# Editing an antibody against a Shewanella UPF0033 protein

The target is a UPF0033 domain-containing protein from Shewanella: MNMKTVDARGLSCPTPVVLTMQALEVAQDFKVLVDNPVALERITRMLKDKHNIVPSIENEGDDIIIHVQ

The starting antibody Fv, numbered sequentially along VH and along VL, is: VH: QVQLVQSGAEVKKPGASVKVSCRASGYTFKYSVASWVRQAPGQGLEWMGWILPKIDETDYSQKLQGRVTMTTDTSTNTVYMELRTLQSDDTAVYYCARSFYDIYDESDGGVFQVWGQGTTVTVSS VL: DVVMTQSPLSLPVTLGQPASISCRSSQSLLGSRNYYGFNWFQQGPGQSPRRLIYKASNRDSGVPDRFSGSGSGTDFTLKISRVEAEDVGVYYCMQDHEQDNTFGGGTKVEIK

A model of the two together, with the target as the first chain:
């Protein structure tokens, strides 16, 4: 299983959202790495509101892993 | 060749509002963010905010929060910036700029990659 | 807000000679994966700004190789190896590390 990872840590909005939108066009099963709660909130909201996706969230230290499936 | 063409100059009185348009043309691109930056006479550049037209997501500078609204018309590939309750220190050239991002090509994209020609807004009594 | 401090404010230069512009941020602009939220812009007289450098050191398409960016953390430098007449104008640094983007105050480059 080749799971695609979008590494958006250290990036300010809107870049993490834009990268997630691009990944959705080419993958159905991937994860997004962010390191701030604003990026998490905006990505989660976009996934729910525009794509009807409720991602699962995993915290690993200061990193946040958004699992998109 | 992506181009950003802005609406013409405006003269306004204090207390009024102004709405500046910025129309993108060129190849269809997948992911763009429109940003607005202003420059008062003889001064530097001041970031105002951005809008992500595909999903109508916005963020505004803290200084202008409450006075600025950015919107889009996707049918005409146009973004708008409206600044309300104008004061004399809002006199400036207002620029739109486009940021383009490509998840697979680090050499393509980044903030403020393409700029419009600017729109002069003069606020005077 | 991240404060961006440029020096010098005015830089008279001699054609054909090197020039250097500094910019310091009030906080680190280093992101994950060594991404730097730092950029340089050039604005010629009467013109719109034009991006020169993104991610601290990457030249934009069409920017001559006499321009180079370097730096890390809080300290960044734009160098022009040999100044040409077309290089006159105001140079701005800008950070996009934080949500509220901020510009430096500008450095005016002019031929003496």
């Amino acid at each position: 299983m080749n799971m695609k990872t979008v590494d958006a840590r250290g990036l300010s909005c809107p870049t993490p959202v834009v990268l997630t939108m691009q990944a959705l066009e080419v993958a159905q099963d991937f994860k997004v790495l962010v390191d701030n709660p604003v990026a998490l909130e905006r990505i989660t909201r976009m996934l729910k509101d525009k794509h009807n996706i409720v991602p699962s969230i995993e915290n690993e230290g200061d990193d946040i892993i958004i699992h998109v499936q | 060749q992506v181009q950003l063409v802005q609406s013409g100059a405006e003269v306004k009185k204090p207390g009024a509002s102004v709405k500046v348009s910025c129309r993108a043309s060129g190849y269809t691109f997948k992911y763009s963010v429109a940003s607005w930056v202003r420059q008062a006479p003889g001064q530097g550049l001041e970031w105002m905010g951005w809008i992500l037209p595909k999903i109508d997501e916005t963020d505004y500078s803290q200084k202008l929060q409450g006075r600025v609204t950015m919107t889009t018309d996707t049918s005409t590939n146009t973004v708008y910036m409206e600044l309300r309750t104008l004061q004399s220190d809002d006199t400036a050239v207002y620029y739109c700029a486009r940021s383009f991002y490509d998840i697979y090509d680090e050499s393509d994209g980044g903030v403020f990659q393409v700029w419009g020609q600017g729109t002069t807004v003069t606020v005077s009594s | 807000d991240v404060v961006m401090t440029q020096s010098p404010l005015s830089l008279p230069v001699t054609l054909g000679q090197p020039a250097s512009i500094s910019c310091r941020s009030s906080q680190s602009l280093l992101g994950s994966r060594n991404y730097y939220g730092f950029n340089w812009f050039q604005q010629g007289p009467g013109q719109s700004p034009r991006r020169l450098i993104y991610k601290a050191s990457n030249r934009d398409s069409g920017v001559p190789d006499r321009f180079s960016g370097s730096g890390s953390g809080t300290d960044f430098t734009l160098k022009i190896s040999r100044v040409e007449a077309e290089d006159v104008g105001v140079y701005y640094c800008m950070q996009d590390h934080e949500q509220d983007n901020t510009f430096g105050g500008g450095t005016k480059v002019e031929i003496k």

Every structure and binding outcome here is a prediction, with no experimental measurement behind it.

## 1. What does leucine in place of VL Gly31 do?

Predicted binding is far weaker, so the starting design remains the parent sequence. This CDR-L1 glycine only grazes the target's Gly10, and with leucine the complex cannot be modelled with confidence. A bulky, branched hydrocarbon may fit poorly this close to the target's loop.

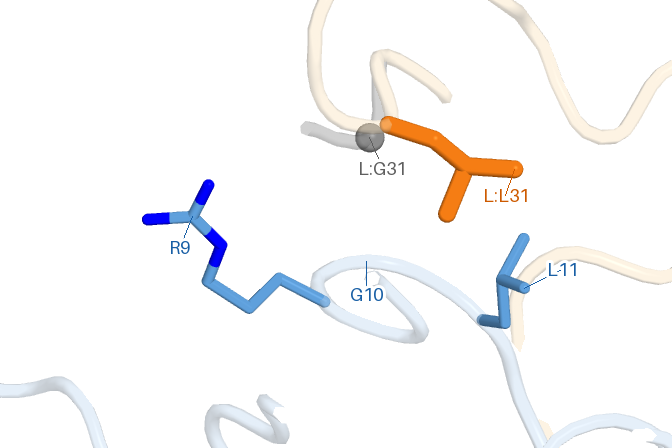
Leucine in place of VL Gly31, laid onto the parent's pose near target Arg9, Gly10 and Leu11, with the old residue gray, the new orange and the target's blue. Only one of the repeated predictions is pictured each time, with dashes for its possible hydrogen bonds; the description keeps to bonds found in a majority of the models.

## 2. How does isoleucine in place of VH Tyr104 fare?

Computed binding goes down, and the edit is dropped. The CDR-H3 tyrosine rests against Val26 on a target helix, whereas isoleucine finds no lasting partner. The lost contact need not be the cause, since isoleucine also branches next to the backbone, which may suit this loop poorly.

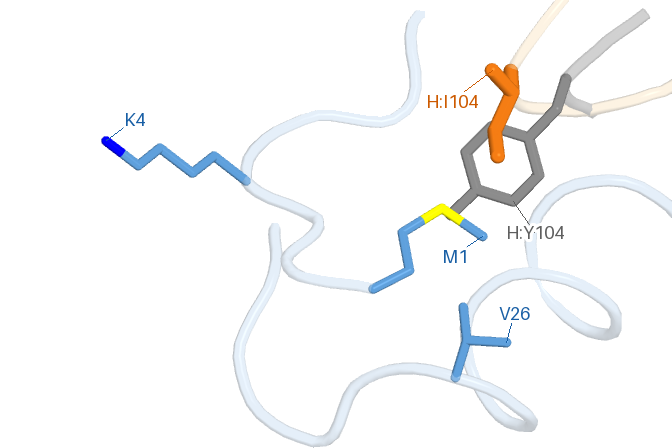
Isoleucine in place of VH Tyr104, with target Met1, Lys4 and Val26.

## 3. What follows from proline in place of VH Asp59?

This design is expected to be a much weaker binder and is set aside. The CDR-H2 aspartate forms a salt bridge with the target's Arg42, while the proline version has no reliable binding arrangement. Proline removes the charge and constrains the backbone, and either could be responsible.

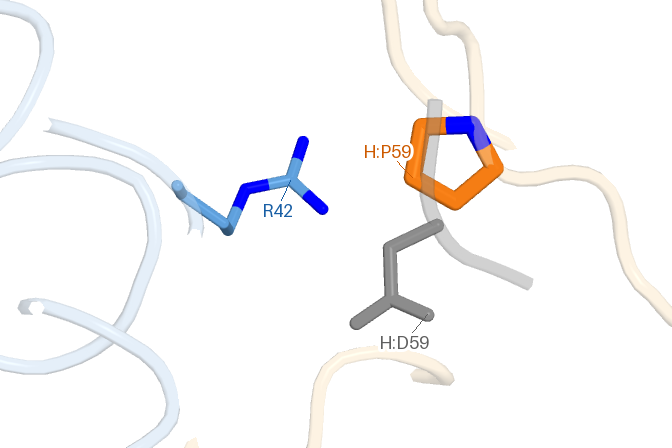
Proline in place of VH Asp59, with target Arg42.

## 4. What about threonine in place of VH Ser107, with lysine in place of VL Arg33?

Predicted affinity is about the same, and neither edit is kept. VH position 107 has no stable target contact in either form. In CDR-L1, lysine gives up arginine's salt bridge to target Asp7 and leans on Arg9. Meanwhile, VL Asp96 gains a backbone-to-backbone hydrogen bond with target Ser12, and VL His97 meets target Gly10, perhaps offsetting the loss.

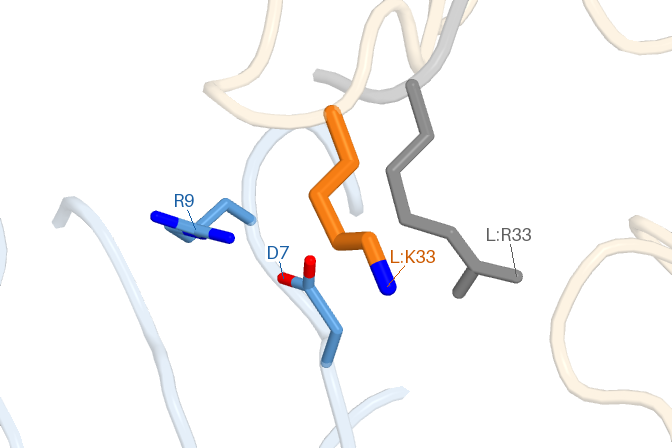
Lysine in place of VL Arg33, with target Asp7 and Arg9.

## 5. What happens with methionine in place of VH Leu52?

The design is inferior by the score, so leucine stays. Methionine retains this CDR-H2 position's contacts with target Val18 and Met21 and adds Val17. However, VH Glu57 loses its salt bridge to target Arg42, VH Ile55 leaves target Lys50, and VL Ser32 shifts from target Arg9 to Asp35. The longer side chain may unsettle its neighbours.

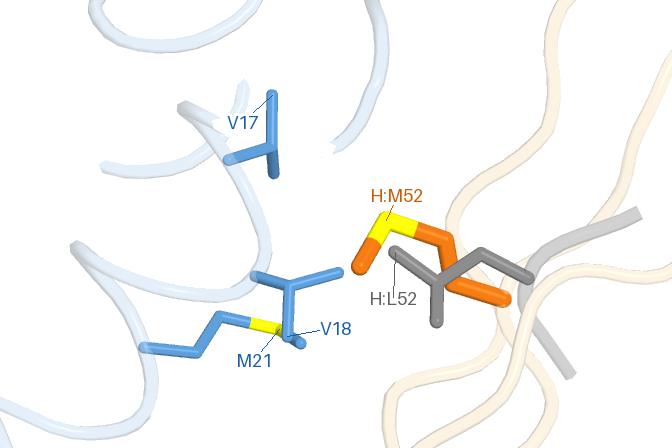
Methionine in place of VH Leu52, with target Val17, Val18 and Met21.

## 6. Where does isoleucine in place of VH Lys54 lead?

Computed binding holds level, and the parent sequence stands. Both side chains lie against the target's Met21 from CDR-H2. That suggests the contact uses lysine's hydrocarbon stem, which isoleucine can imitate, more than its charged tip.

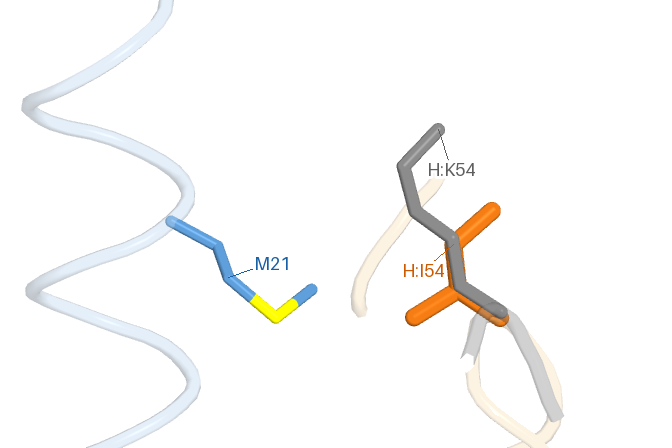
Isoleucine in place of VH Lys54, with target Met21.

## 7. How do aspartate in place of VH Glu57 and aspartate in place of VL Gln99 fare?

Predicted affinity is higher, and this design becomes the parent sequence. In CDR-H2, the shorter acid preserves the salt bridges to target Arg42 and Arg45. In CDR-L3, glutamine only brushes target Ser12, Cys13 and Val38, whereas aspartate sits against Cys13 and hydrogen-bonds to its backbone. Carboxylates are good partners for backbone NH groups, but the edits arrive together, so neither can take sole credit.

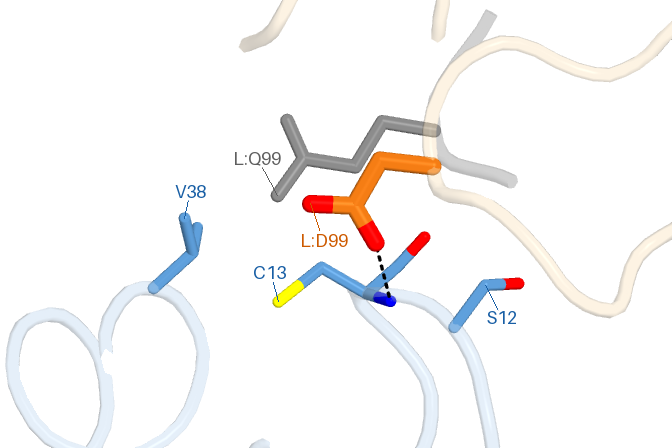
Aspartate in place of VL Gln99, with target Ser12, Cys13 and Val38.

## 8. What does lysine in place of VL Asp99 do?

Predicted binding is weaker, so aspartate is retained. Lysine loses both the hydrogen bond and the packing with target Cys13, although VH Asp59 settles against target Arg42. A charged amine cannot accept a hydrogen bond, which supports the idea that this spot favors a short acceptor.

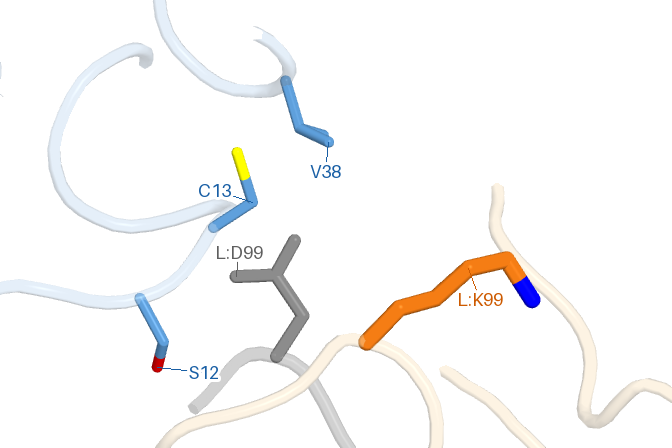
Lysine in place of VL Asp99, with target Ser12, Cys13 and Val38.

## 9. What comes of phenylalanine in place of VH Ile103?

The design is comparable by the score and is not adopted. Like isoleucine, phenylalanine touches target Gln22 and Ala23 and hydrogen-bonds to Gln22 through the CDR-H3 backbone. Its ring also reaches target Met3, so there appears to be room for extra bulk but little reward.

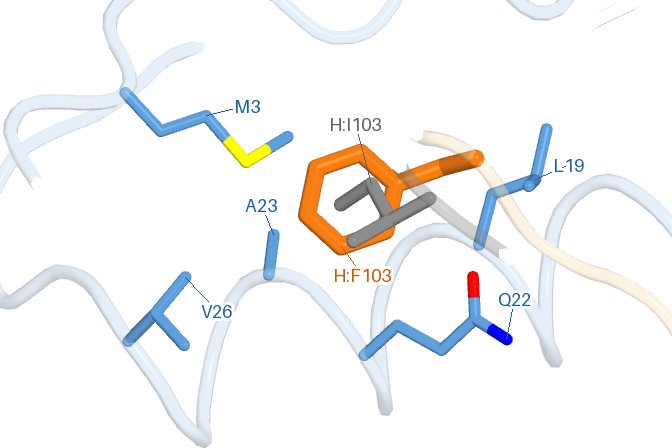
Phenylalanine in place of VH Ile103, with target Met3, Leu19, Gln22, Ala23 and Val26.

## 10. And valine in place of VH Ile103?

Predicted affinity is lower, and isoleucine stays. Valine keeps the backbone hydrogen bond and packing with target Gln22 but falls short of Ala23. A new contact between VH Tyr31 and target Val18 does not make up the difference. Position 103 seems to need at least isoleucine's reach.

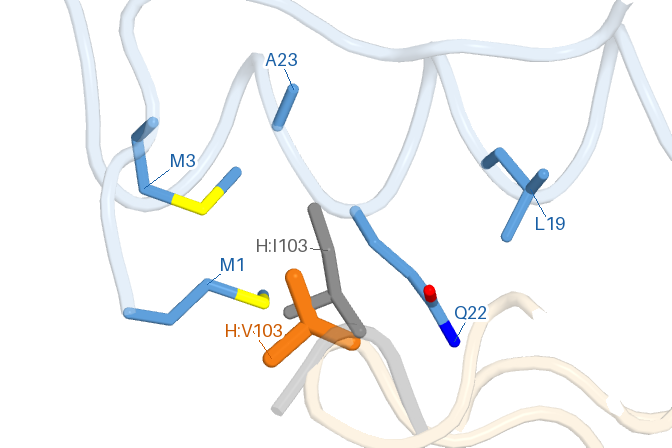
Valine in place of VH Ile103, with target Met1, Met3, Leu19, Gln22 and Ala23.

## 11. What happens with isoleucine in place of VH Tyr31?

Computed binding goes up, and the edit joins the parent sequence. The CDR-H1 tyrosine lies across target Met21, Gln22 and Glu25, hydrogen-bonding to Glu25. Isoleucine instead nestles against Val18 and Met21. A compact nonpolar side chain plausibly matches this greasy face of the helix better, even though the bond to Glu25 disappears, as does one from VH Tyr101 to target Thr15.

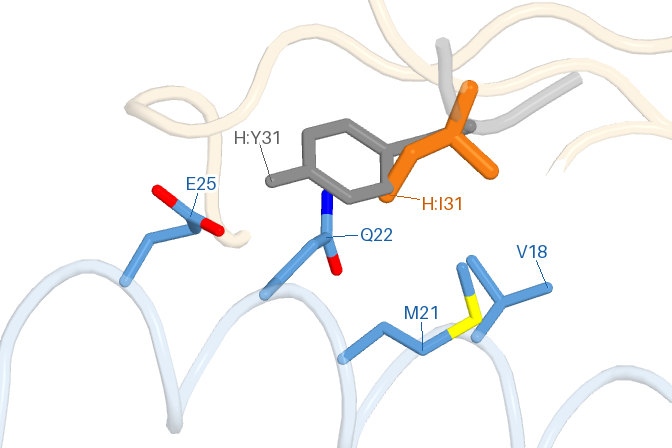
Isoleucine in place of VH Tyr31, with target Val18, Met21, Gln22 and Glu25.

## 12. How does asparagine in place of VL Gly31 fare?

This design is expected to be a stronger binder and is carried forward. Where glycine skims target Gly10, asparagine rests on Leu11, and VL Arg33 moves its packing from target Asp7 to Leu11 too. The position evidently has room for a side chain. Asparagine is polar and tolerates glycine-like backbone shapes better than leucine does, which may explain their different outcomes.

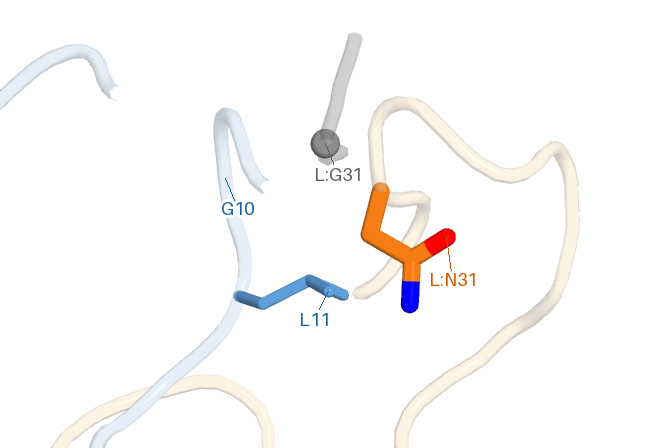
Asparagine in place of VL Gly31, with target Gly10 and Leu11.

## 13. What follows from glycine in place of VH Asp108?

By the score the design is inferior, and it is dropped. The CDR-H3 aspartate only grazes target Thr15, and glycine has similarly faint contact with Thr15 and Leu19. Elsewhere, VH Lys54 gains a salt bridge to target Glu25, but VH Glu106 loses one to target Lys4 and VL Ser32 stops resting on target Arg9. Aspartate may help by holding the loop in shape.

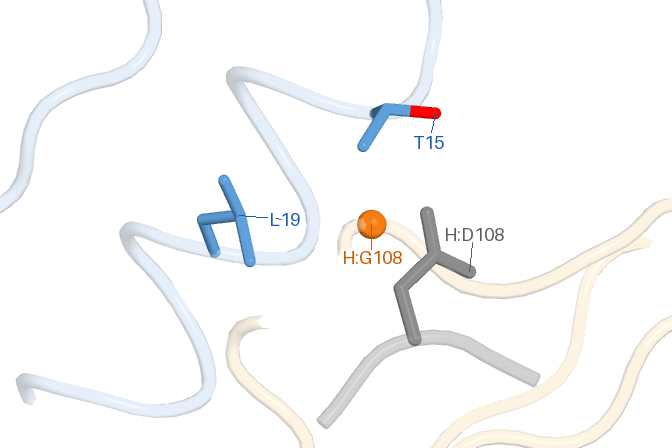
Glycine in place of VH Asp108, with target Thr15 and Leu19.

## 14. What about glycine in place of VH Tyr104?

Predicted binding is essentially unchanged, and tyrosine remains. In this parent sequence the ring leans on target Glu25, while glycine has no persistent contact. VH Leu52 picks up target Pro14, and some packing with target Val18, Arg9 and Cys13 is lost. The ring looks dispensable, so isoleucine's earlier cost may reflect its own shape or the different parent.

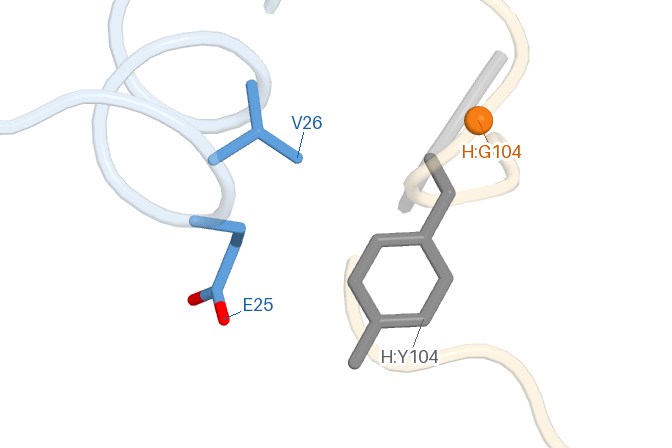
Glycine in place of VH Tyr104, with target Glu25 and Val26.

## 15. What do threonine in place of VH Val33 and arginine in place of VH Tyr104 do?

Computed binding goes down, and both edits are discarded. In CDR-H1, threonine touches target Pro14 just as valine does, while arginine loses tyrosine's contact with target Glu25 despite its complementary charge. The cost could come from a hydroxyl beside nonpolar Pro14, from a new charge in CDR-H3, or from both.

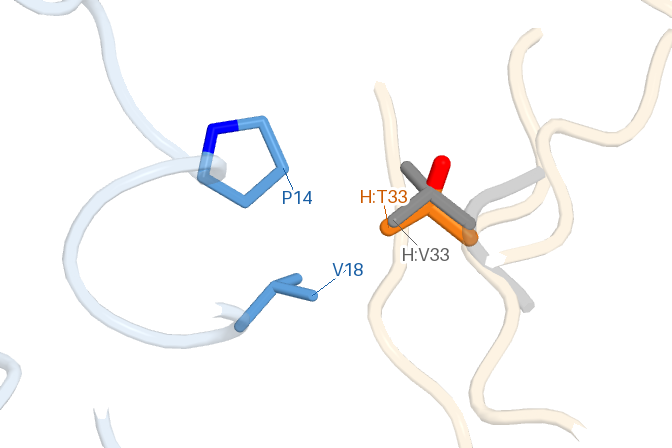
Threonine in place of VH Val33, with target Pro14 and Val18.

## 16. Where does leucine in place of VL His97 lead?

Predicted affinity is far lower, so histidine stays. This CDR-L3 residue lightly brushes target Gly10, Leu11 and Ser12. Leucine makes a backbone-to-backbone hydrogen bond with Ser12, while VH Asp105 loses its backbone hydrogen bond to target Gln22. These modest changes do not explain so large a drop.

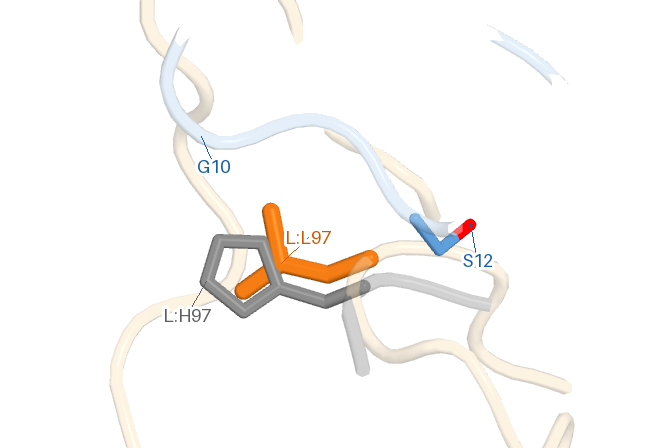
Leucine in place of VL His97, with target Gly10 and Ser12.

## 17. What comes of arginine in place of VL Gly37?

The result is expected to be a weaker binder and is not kept. Glycine has no regular target partner, whereas arginine reaches Leu11. Other CDR-L1 contacts rearrange: VL Arg33 returns from target Leu11 to Asp7, VL Ser32 trades target Arg9 for Asp35, and VL Asn31 bonds to the backbone of target Gly10. The large side chain may crowd out a better arrangement.

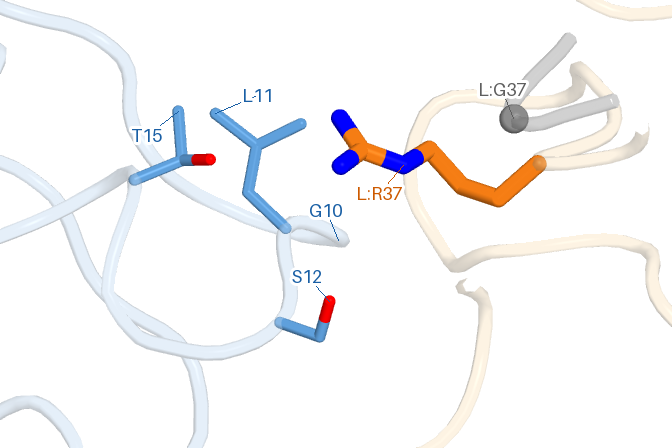
Arginine in place of VL Gly37, with target Gly10, Leu11, Ser12 and Thr15.

## 18. How does proline in place of VH Val33 fare?

Computed binding hardly moves, and the parent sequence is retained. Proline keeps valine's contact with target Pro14 and adds Val18. Elsewhere, contacts with target Gln22 and Glu25 change hands among VH residues, and some packing is gained at target Thr15 and lost at Arg42. Either small nonpolar residue appears to suit this position.

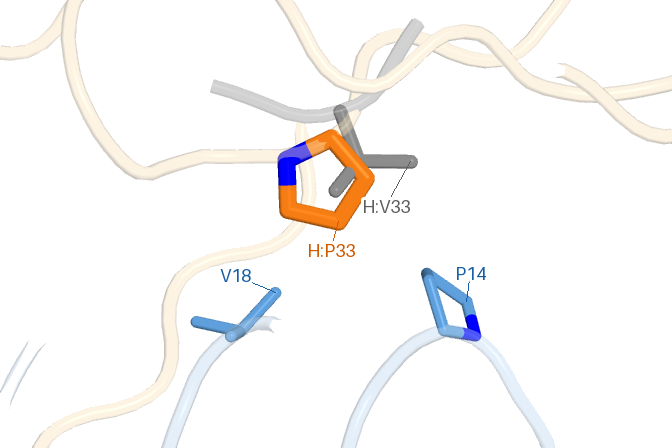
Proline in place of VH Val33, with target Pro14 and Val18.

## What does this target want from a binder?

The best overall is design 12, whose predicted binding is far stronger than the starting design's, with a moderately confident modelled interface. It carries isoleucine in place of VH Tyr31, aspartate in place of VH Glu57, asparagine in place of VL Gly31 and aspartate in place of VL Gln99.

Its sequence is: VH: QVQLVQSGAEVKKPGASVKVSCRASGYTFKISVASWVRQAPGQGLEWMGWILPKIDDTDYSQKLQGRVTMTTDTSTNTVYMELRTLQSDDTAVYYCARSFYDIYDESDGGVFQVWGQGTTVTVSS VL: DVVMTQSPLSLPVTLGQPASISCRSSQSLLNSRNYYGFNWFQQGPGQSPRRLIYKASNRDSGVPDRFSGSGSGTDFTLKISRVEAEDVGVYYCMQDHEDDNTFGGGTKVEIK

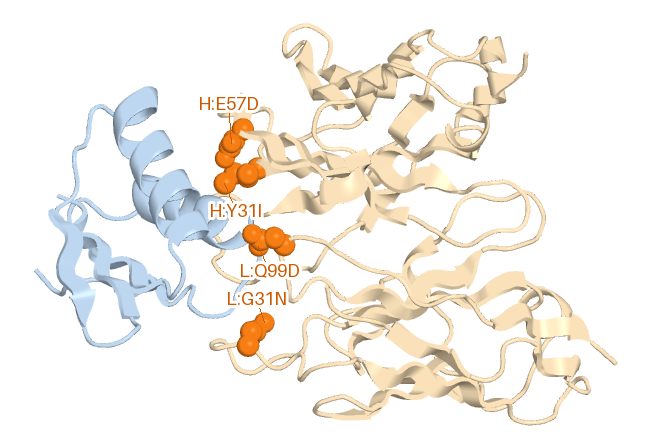
The whole final complex, with the target pale blue, the binder pale orange and the side chains that differ from the start as orange spheres.

The predictions favor nonpolar packing over the target's Pro14, Val17, Val18 and Met21, with isoleucine at VH 31, leucine at VH 52 and valine or proline at VH 33. VH Trp50 and Tyr101 also cover this patch, though neither is tested by an edit. VH 103 does best with isoleucine or the larger phenylalanine, and VH 54 accepts lysine or isoleucine.

Beside that patch, they favor acids at VH 57 and 59, facing the target helix that bears Arg42 and Arg45. Along the target loop from Arg9 to Cys13, they favor short polar side chains: asparagine at VL 31 against Leu11, and aspartate at VL 99 bonding to the Cys13 backbone.

The predictions argue against proline at VH 59, leucine at VL 31 or 97, long basic residues at VL 37 or 99, methionine at VH 52, valine at VH 103, isoleucine at VH 104 and glycine at VH 108. A residue with only faint target contact can still matter, and a new contact is best weighed against whatever it displaces.